A phenylalanine on a helix near the N-terminus gives this site on the plasmid stabilization protein ParE, from Gammaproteobacteria, its most distinctive feature. Aliphatic side chains lie around it, with charged residues at the margins. The binder is an antibody Fv. All structures and binding effects described here are predicted by a model, and none is an experimental observation.

Target sequence: MRLKFTHESFNDLVRLREFIAEKNPSAAEKYARKLMSTIQNLIINPELGKILDEKPDVRELVAGNYIVRYSLRGDIIYILKVWHGKEYR

Starting design: VH: EVQLVESGGGLVKPGGSLKLSCAASGFTFSDYAMSWVRQTPEKRLEWVAMIDEDGDNKYYPDSVKGRFTISRDNAKNTLYLQMSSLRSEDTAMYYCARYRIFVLFDYWGQGTLVTVSS VL: DIQMTQSPASQSASLGESVTITCLASQTDYVAVAWYQQKPGKSPQLLIYANDRLHDGVPSRFSGSGSGTKFSFKISSLQAEDFVSYYCQQTMEKPYTFGGGTKLEIK

Co-folded model of the target and the binder:
């Protein structure tokens, strides 16, 4: 399995990192690395995220305070969106 | 001010060894992954090693894997590159660089020259 | 490994003109690039990261764009200090490969 990021999901990662970096640059490095490590675990466990009822080709993984939306296409895991859980409160 | 100062370069024969050092200051060294990048005489840039913040994970391209070892001493704010089995194609200016995830190499040292020649 | 094909290898231009440098990635799916400036005798300095974001302190005459496999770097209103070398680098997948560089020369 190989991991691929869409333009949107990559920009999501950069946005999330930059938001934390405004207040604590060291925390931004730590959180971004941990989030990336969690996403990379999908290479080993591609079905870890739950299937969405309305979009059966799409899965969501809850990773601490973050939600990762992705799909499986052949041997590729496409990361579609990443956001903070509080962005929908 | 972020500063990275490399040392340990020099002239060495093929098959020889060198250990490069990079002294870091102006930031919390232990919070950042660090890298070595080299520039050949033809001006090509090549990434050659990366080490994470605590030194547990090290990464190399195939061209140097098994011959180069990156390490760090966070108590001394120092990054190292142990090079062995040196070849003429390893001749380059070697730069120490600070890594920021999704940004990559935001600060570079001035470099130390390694020449591998008979 | 992702290969980065940078063009042109050299380019001449006059003060006040705009130039565009291009990098093509050998693989499709969502490469991200950084752009570096290197003055003679100096180390590279980061200008653009994540395709289109200016690094802190970089003048706004520098810009980046692109997605997929094609990435562009533009300098608007060229200044004398801009006639140096530029490199792209893909930033998503190890090994982090660089383009071959572009030397910008004053006409």
């Amino acid at each position: 399995m190989r991991l691929k990021f869409t333009h949107e999901s990559f920009n999501d990662l950069v946005r999330l990192r930059e938001f934390i970096a405004e207040k604590n640059p060291s925390a931004a490095e730590k959180y971004a690395r941990k989030l990336m490590s969690t996403i990379q675990n999908l290479i080993i466990n591609p079905e870890l995220g739950k299937i969405l009822d309305e979009k059966p080709d799409v899965r969501e993984l809850v990773a601490g305070n973050y939600i990762v939306r992705y799909s499986l296409r052949g041997d590729i895991i496409y990361i579609l969106k990443v956001w903070h859980g509080k962005e929908y409160r | 001010e972020v500063q990275l100062v490399e040392s340990g370069g020099g002239l060495v024969k093929p098959g020889g060894s060198l250990k490069l050092s990079c002294a870091a200051s102006g930031f919390t060294f232990s919070d950042y992954a660090m890298s070595w990048v080299r520039q050949t005489p033809e001006k090509r840039l090549e990434w050659v090693a990366m080490i994470d913040e605590d030194g547990d994970n090290k990464y190399y391209p195939d061209s140097v894997k098994g011959r180069f070892t990156i390490s760090r001493d966070n108590a001394k704010n120092t990054l190292y590159l142990q090079m062995s089995s040196l070849r003429s194609e390893d001749t380059a200016m070697y730069y120490c660089a600070r890594y920021r995830i999704f940004v990559l190499f935001d600060y570079w040292g001035q470099g130390t020259l390694v020449t591998v020649s008979s | 490994d992702i290969q980065m094909t940078q063009s042109p290898a050299s380019q001449s231009a006059s003060l006040g003109e705009s130039v565009t440098i291009t990098c093509l990635a050998s693989q499709t799916d969502y490469v991200a690039v950084a752009w570096y400036q290197q003055k003679p005798g100096k180390s590279p300095q980061l200008l653009i990261y994540a395709n289109d974001r200016l690094h802190d302190g970089v003048p706004s005459r520098f810009s980046g764009s692109g997605s997929g496999t094609k990435f562009s770097f533009k300098i608007s209103s060229l200044q004398a200090e801009d006639f140096v070398s530029y490199y792209c680098q893909q930033t998503m997948e190890k090994p982090y490969t660089f383009g071959g560089g572009t030397k910008l020369e004053i006409k």

Numbering is sequential along each chain. H: and L: mark the binder's heavy and light chains, and residues without a prefix belong to the target. Initially, H:Phe102 in CDR-H3 lies against Phe10, Leu13, Val14, Arg17 and Met36, while the light chain reaches from Lys4 across Phe10 to Glu18. Each variant is compared with the parent, the best design up to that point.

Combining L:Tyr30→Ser in CDR-L1 with L:Ala50→Ile in CDR-L2 makes the design less likely to bind, by the model. The tyrosine covers Phe5, Thr6 and His7, whereas serine touches Lys4 and Phe5 and hydrogen-bonds to the Phe5 backbone. Isoleucine reaches the same Phe10 and Val14 as alanine, and H:Ile101 loses its backbone hydrogen bond to Arg17. One polar bond may be a poor exchange for a ring's broad surface.

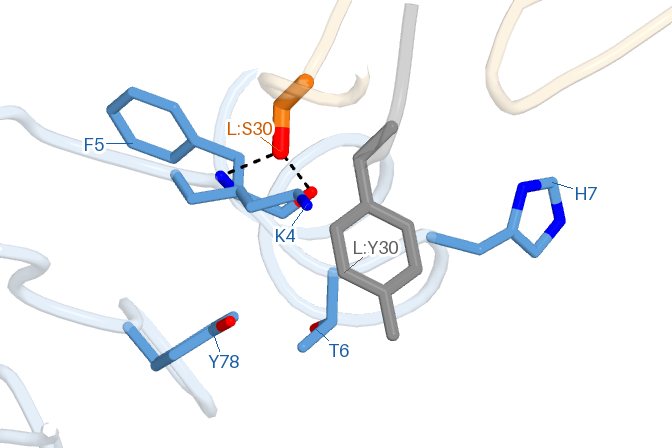
L:Tyr30→Ser near Lys4, Phe5, Thr6 and His7, with the old side chain in gray, the new one in orange and target residues in blue. The close-ups each come from a single predicted structure, whose polar contacts are dashed; a bond that most other predictions lack is treated as absent in the text.

For H:Arg100→Ala with L:Tyr30→Phe, the predicted effect is positive. The CDR-H3 arginine forms a salt bridge with Glu29 but also sits close to the like-charged Arg17; alanine only grazes both, which plausibly relieves repulsion. The phenylalanine contacts Thr6, His7 and Phe10, and L:Arg53 gains a salt bridge with Glu18. Both substitutions enter the parent.

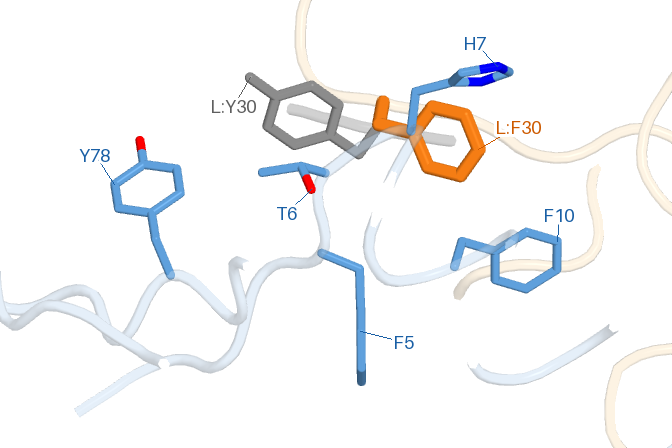
L:Tyr30→Phe beside Phe5, Thr6, His7 and Phe10.

With L:Asp29→Gln in CDR-L1 and L:Tyr49→Asp in the framework, the model finds binding far less likely. Glutamine stays against Lys4 but cannot keep the aspartate's salt bridge. At position 49, the hydrogen bond to Glu18 disappears and the aspartate finds no steady partner, perhaps because one acid disfavors another. H:Phe102 also loses Val14.

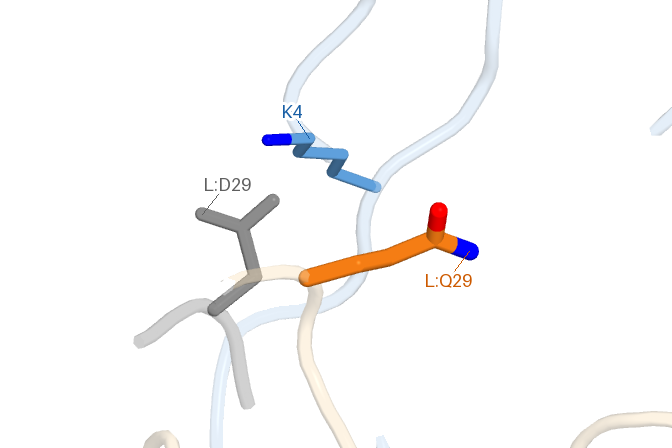
L:Asp29→Gln next to Lys4.

H:Ala100→Asp together with L:Tyr49→Trp has a strongly negative predicted effect. The aspartate pairs with Arg17 but lies near Glu29, mirroring the original arginine's conflict: between opposite charges, either sign meets a repulsive neighbor. Tryptophan trades the Glu18 hydrogen bond for contact with Val14, and H:Ile101 loses its backbone bond to Arg17.

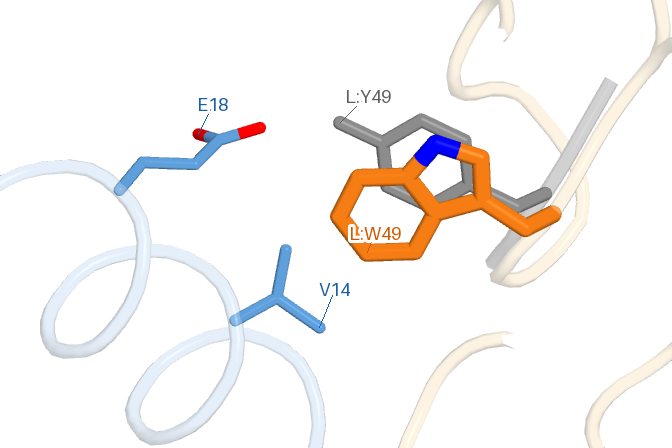
L:Tyr49→Trp with Val14 and Glu18.

The adjacent CDR-H3 substitutions H:Ile101→Phe and H:Phe102→Leu lower the modelled likelihood of binding. The new ring at 101 preserves the backbone hydrogen bonds to Arg17 and Glu29 and reaches Met36. Leucine at 102 retains Leu13, Val14 and Arg17 but lets go of Phe10, Ala32 and Met36. Moving the ring along by one residue apparently fills the hydrophobic surface between the helices less well.

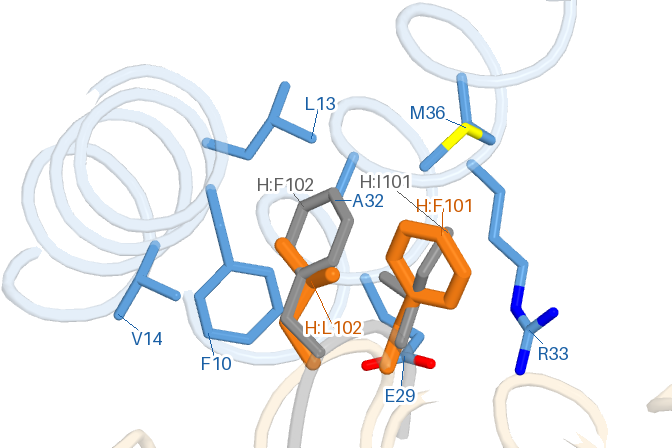
H:Ile101→Phe and H:Phe102→Leu among Phe10, Leu13, Val14, Glu29, Ala32, Arg33 and Met36.

When H:Glu53→His in CDR-H2 accompanies L:Thr91→Tyr in CDR-L3, the design is more likely to bind, by the model. Histidine remains against Arg33 without the glutamate's salt bridge. The threonine has no lasting target contact, but tyrosine reaches Phe10. Further enclosure of that ring is a reasonable explanation, although neither substitution is tested alone. Both are carried forward.

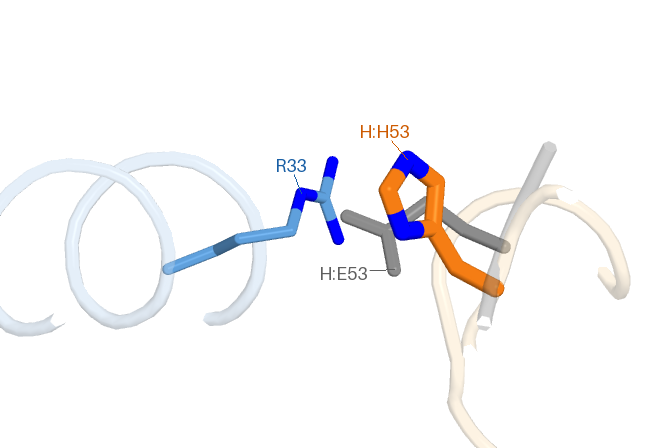
H:Glu53→His beside Arg33.

The predicted effect of H:Tyr32→His in CDR-H1 with H:Phe102→Pro is strongly negative. Histidine touches Glu29 as tyrosine does. Proline keeps Phe10, Leu13, Val14 and Arg17 but no longer reaches Ala32 or Met36, though H:Ile101 picks up the latter. Like leucine, it is probably too small to span the two helices, and it may also constrain the loop.

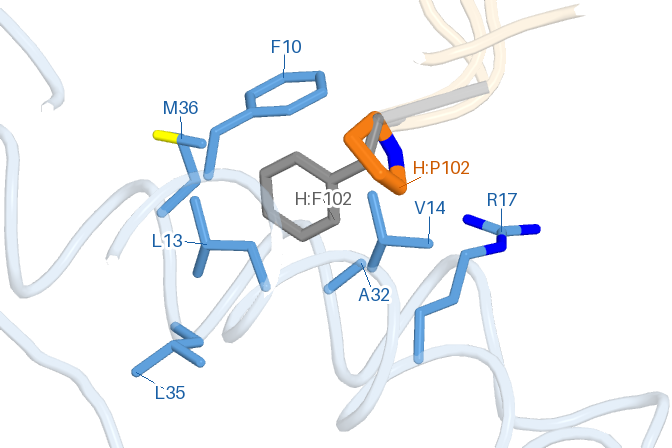
H:Phe102→Pro with Phe10, Leu13, Val14, Arg17, Ala32, Leu35 and Met36.

A variant carrying H:Tyr32→Glu and H:Ala100→Gly is less likely to bind, according to the model. The glutamate replaces a neutral ring with a like charge beside Glu29. Glycine, like alanine, makes only marginal contact with Arg17 and Glu29, but may loosen the loop. A new salt bridge between H:Asp31 and Lys30 evidently does not compensate.

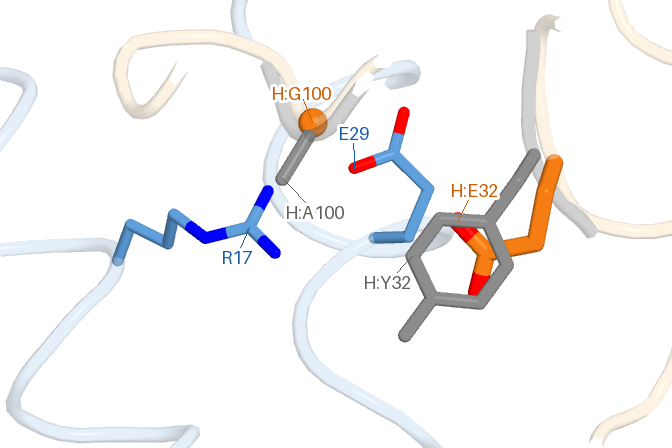
H:Tyr32→Glu and H:Ala100→Gly near Arg17 and Glu29.

Pairing H:Ile101→Thr with H:Leu104→Gly, both in CDR-H3, gives a positive predicted effect. Threonine keeps the backbone bonds to Arg17 and Glu29, gives up contact with Arg33, and adds a side-chain hydrogen bond to Glu29. Neither residue at 104 engages the target steadily, so any contribution there is presumably indirect. Elsewhere, L:Glu93 gains a salt bridge with Lys4. This variant becomes the parent.

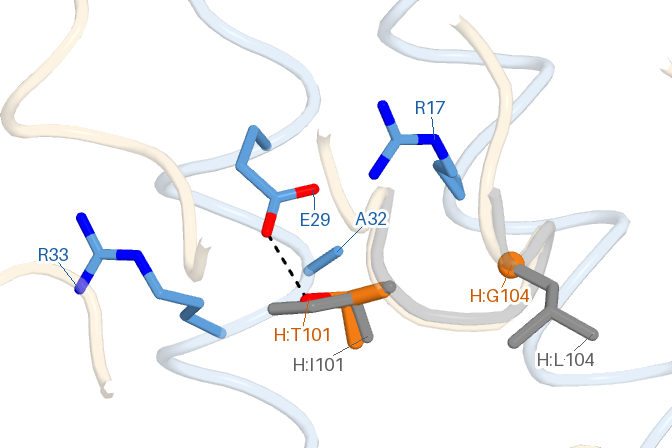
H:Ile101→Thr and H:Leu104→Gly, shown with Arg17, Glu29, Ala32 and Arg33.

H:Asp31→Arg in CDR-H1 and L:Phe30→Tyr leave predicted binding essentially unchanged. The arginine forfeits a salt bridge with Arg33, keeps the backbone bond to it, and hydrogen-bonds to the Ser26 backbone. Tyrosine covers Phe5, Thr6, His7 and Phe10 just as phenylalanine does, suggesting that either ring serves. The parent is retained.

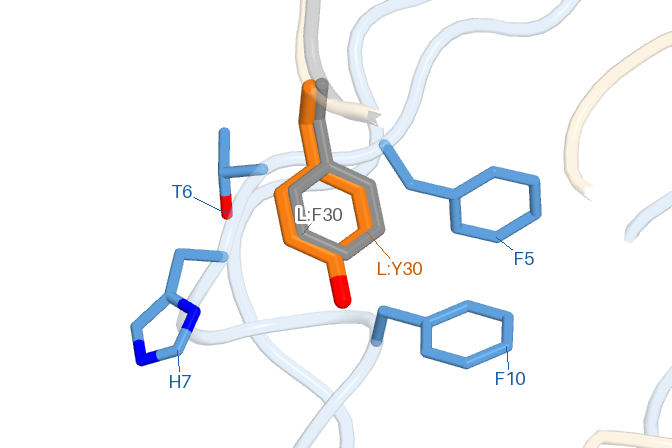
L:Phe30→Tyr against Phe5, Thr6, His7 and Phe10.

By the model, H:Ala100→Val with L:Asp29→Leu is much less likely to bind. Valine comes against Arg17, which H:Val103 no longer touches. Leucine loses Lys4 altogether, and the neighboring L:Phe30 parts from His7 and Phe10. Crowding at 100 and displacement of CDR-L1 are both possible causes.

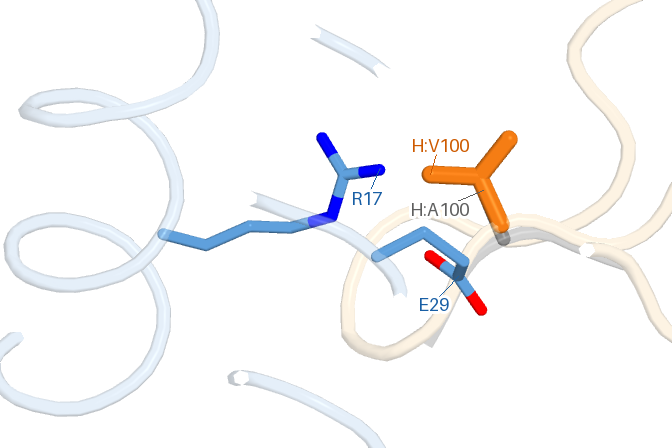
H:Ala100→Val with Arg17 and Glu29.

Introducing H:Ala100→Tyr and L:Phe30→Ile has a large negative predicted effect. The tyrosine hydrogen-bonds to Arg17 and contacts Glu29, again at the expense of H:Val103. Isoleucine holds none of the phenylalanine's contacts, and L:Asp29 loses Lys4, although L:Val31 takes up His7 and Phe10. Hydrophobicity alone seems insufficient at position 30.

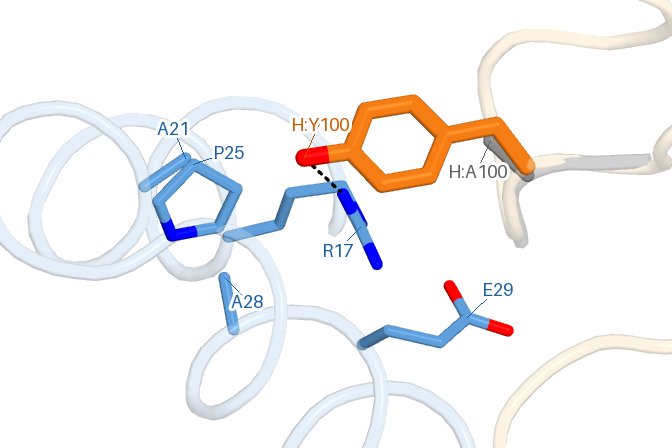
H:Ala100→Tyr among Arg17, Ala21, Pro25, Ala28 and Glu29.

For H:Tyr32→Phe with L:Asp29→Asn, the predicted effect is neutral, and the parent stands. Phenylalanine preserves the contact with Glu29, and asparagine stays against Lys4 without a salt bridge. Both the hydroxyl and the charge therefore look dispensable, so the lost salt bridge probably does not by itself explain the earlier glutamine and leucine variants.

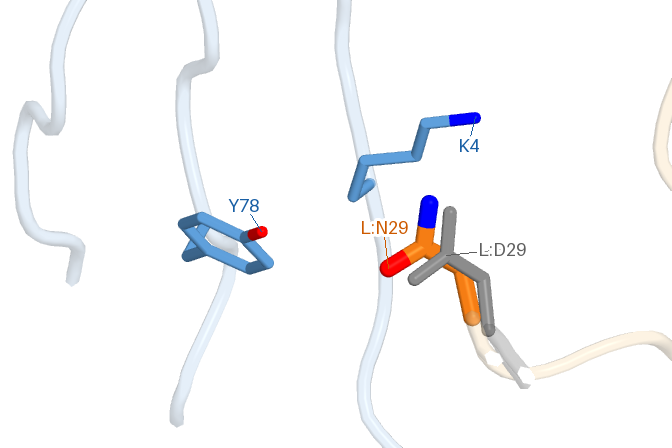
L:Asp29→Asn near Lys4 and Tyr78.

The design with H:Thr101→Ile and L:Tyr49→Leu is about as likely to bind as the parent, by the model, and is not adopted. Isoleucine exchanges the side-chain hydrogen bond to Glu29 for nonpolar contact with Glu29 and Arg33, while the backbone bonds persist. Leucine loses Glu18 and only brushes Val14. Neither side-chain hydrogen bond appears essential, which cautions against crediting threonine alone for the earlier gain.

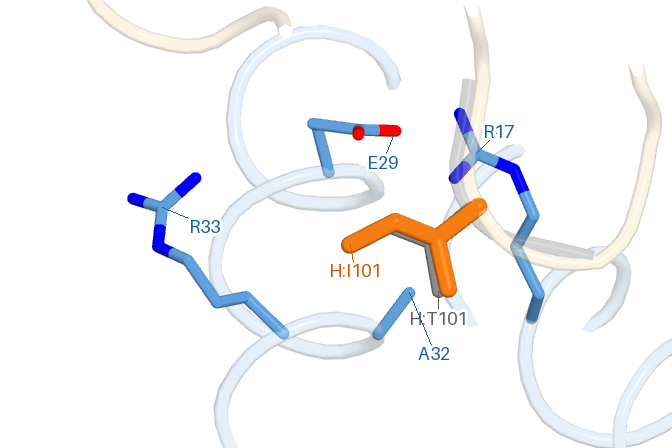
H:Thr101→Ile with Arg17, Glu29, Ala32 and Arg33.

H:Tyr99→Glu in CDR-H3, combined with L:Phe30→Asn, has a negative predicted effect. Both residues at 99 make only faint contact with Glu29. Asparagine hydrogen-bonds to the backbone of Leu3 and Phe5 and touches Lys4, but leaves Thr6, His7 and Phe10, while L:Glu93 loses its salt bridge. As with serine, backbone bonds seem not to replace the ring.

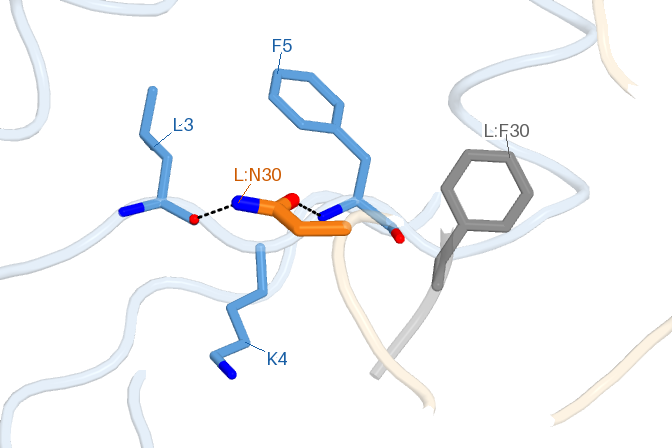
L:Phe30→Asn near Leu3, Lys4 and Phe5, with the old binder laid onto the new pose.

The best design overall carries H:Glu53→His, H:Arg100→Ala, H:Ile101→Thr, H:Leu104→Gly, L:Tyr30→Phe and L:Thr91→Tyr. By the model, it is far more likely to bind than the starting design, and its interface is predicted with confidence.

Final design: VH: EVQLVESGGGLVKPGGSLKLSCAASGFTFSDYAMSWVRQTPEKRLEWVAMIDHDGDNKYYPDSVKGRFTISRDNAKNTLYLQMSSLRSEDTAMYYCARYATFVGFDYWGQGTLVTVSS VL: DIQMTQSPASQSASLGESVTITCLASQTDFVAVAWYQQKPGKSPQLLIYANDRLHDGVPSRFSGSGSGTKFSFKISSLQAEDFVSYYCQQYMEKPYTFGGGTKLEIK

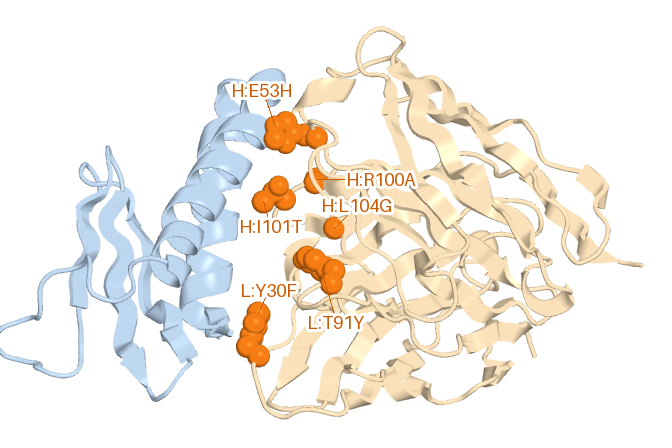
The whole final complex, with the target in pale blue, the binder in pale orange and side chains that differ from the start as orange spheres.

Although every substitution is tested in a pair, the predictions consistently favor aromatic side chains around Phe10: phenylalanine at H:102, extending to Leu13, Ala32 and Met36, phenylalanine or tyrosine at L:30, and probably tyrosine at L:91. Between Arg17 and Glu29 they favor a small, uncharged alanine at H:100, followed by threonine or isoleucine at H:101, whose backbone bonds to both. The margins allow some latitude, with aspartate or asparagine at L:29, tyrosine or phenylalanine at H:32, and tyrosine or leucine at L:49, and several salt bridges appear expendable. The changes to avoid, by these predictions, are loss of the ring at H:102 or L:30, charge or bulk at H:100, acids beside Glu18 or Glu29, and possibly tryptophan at L:49 or a longer side chain at L:29.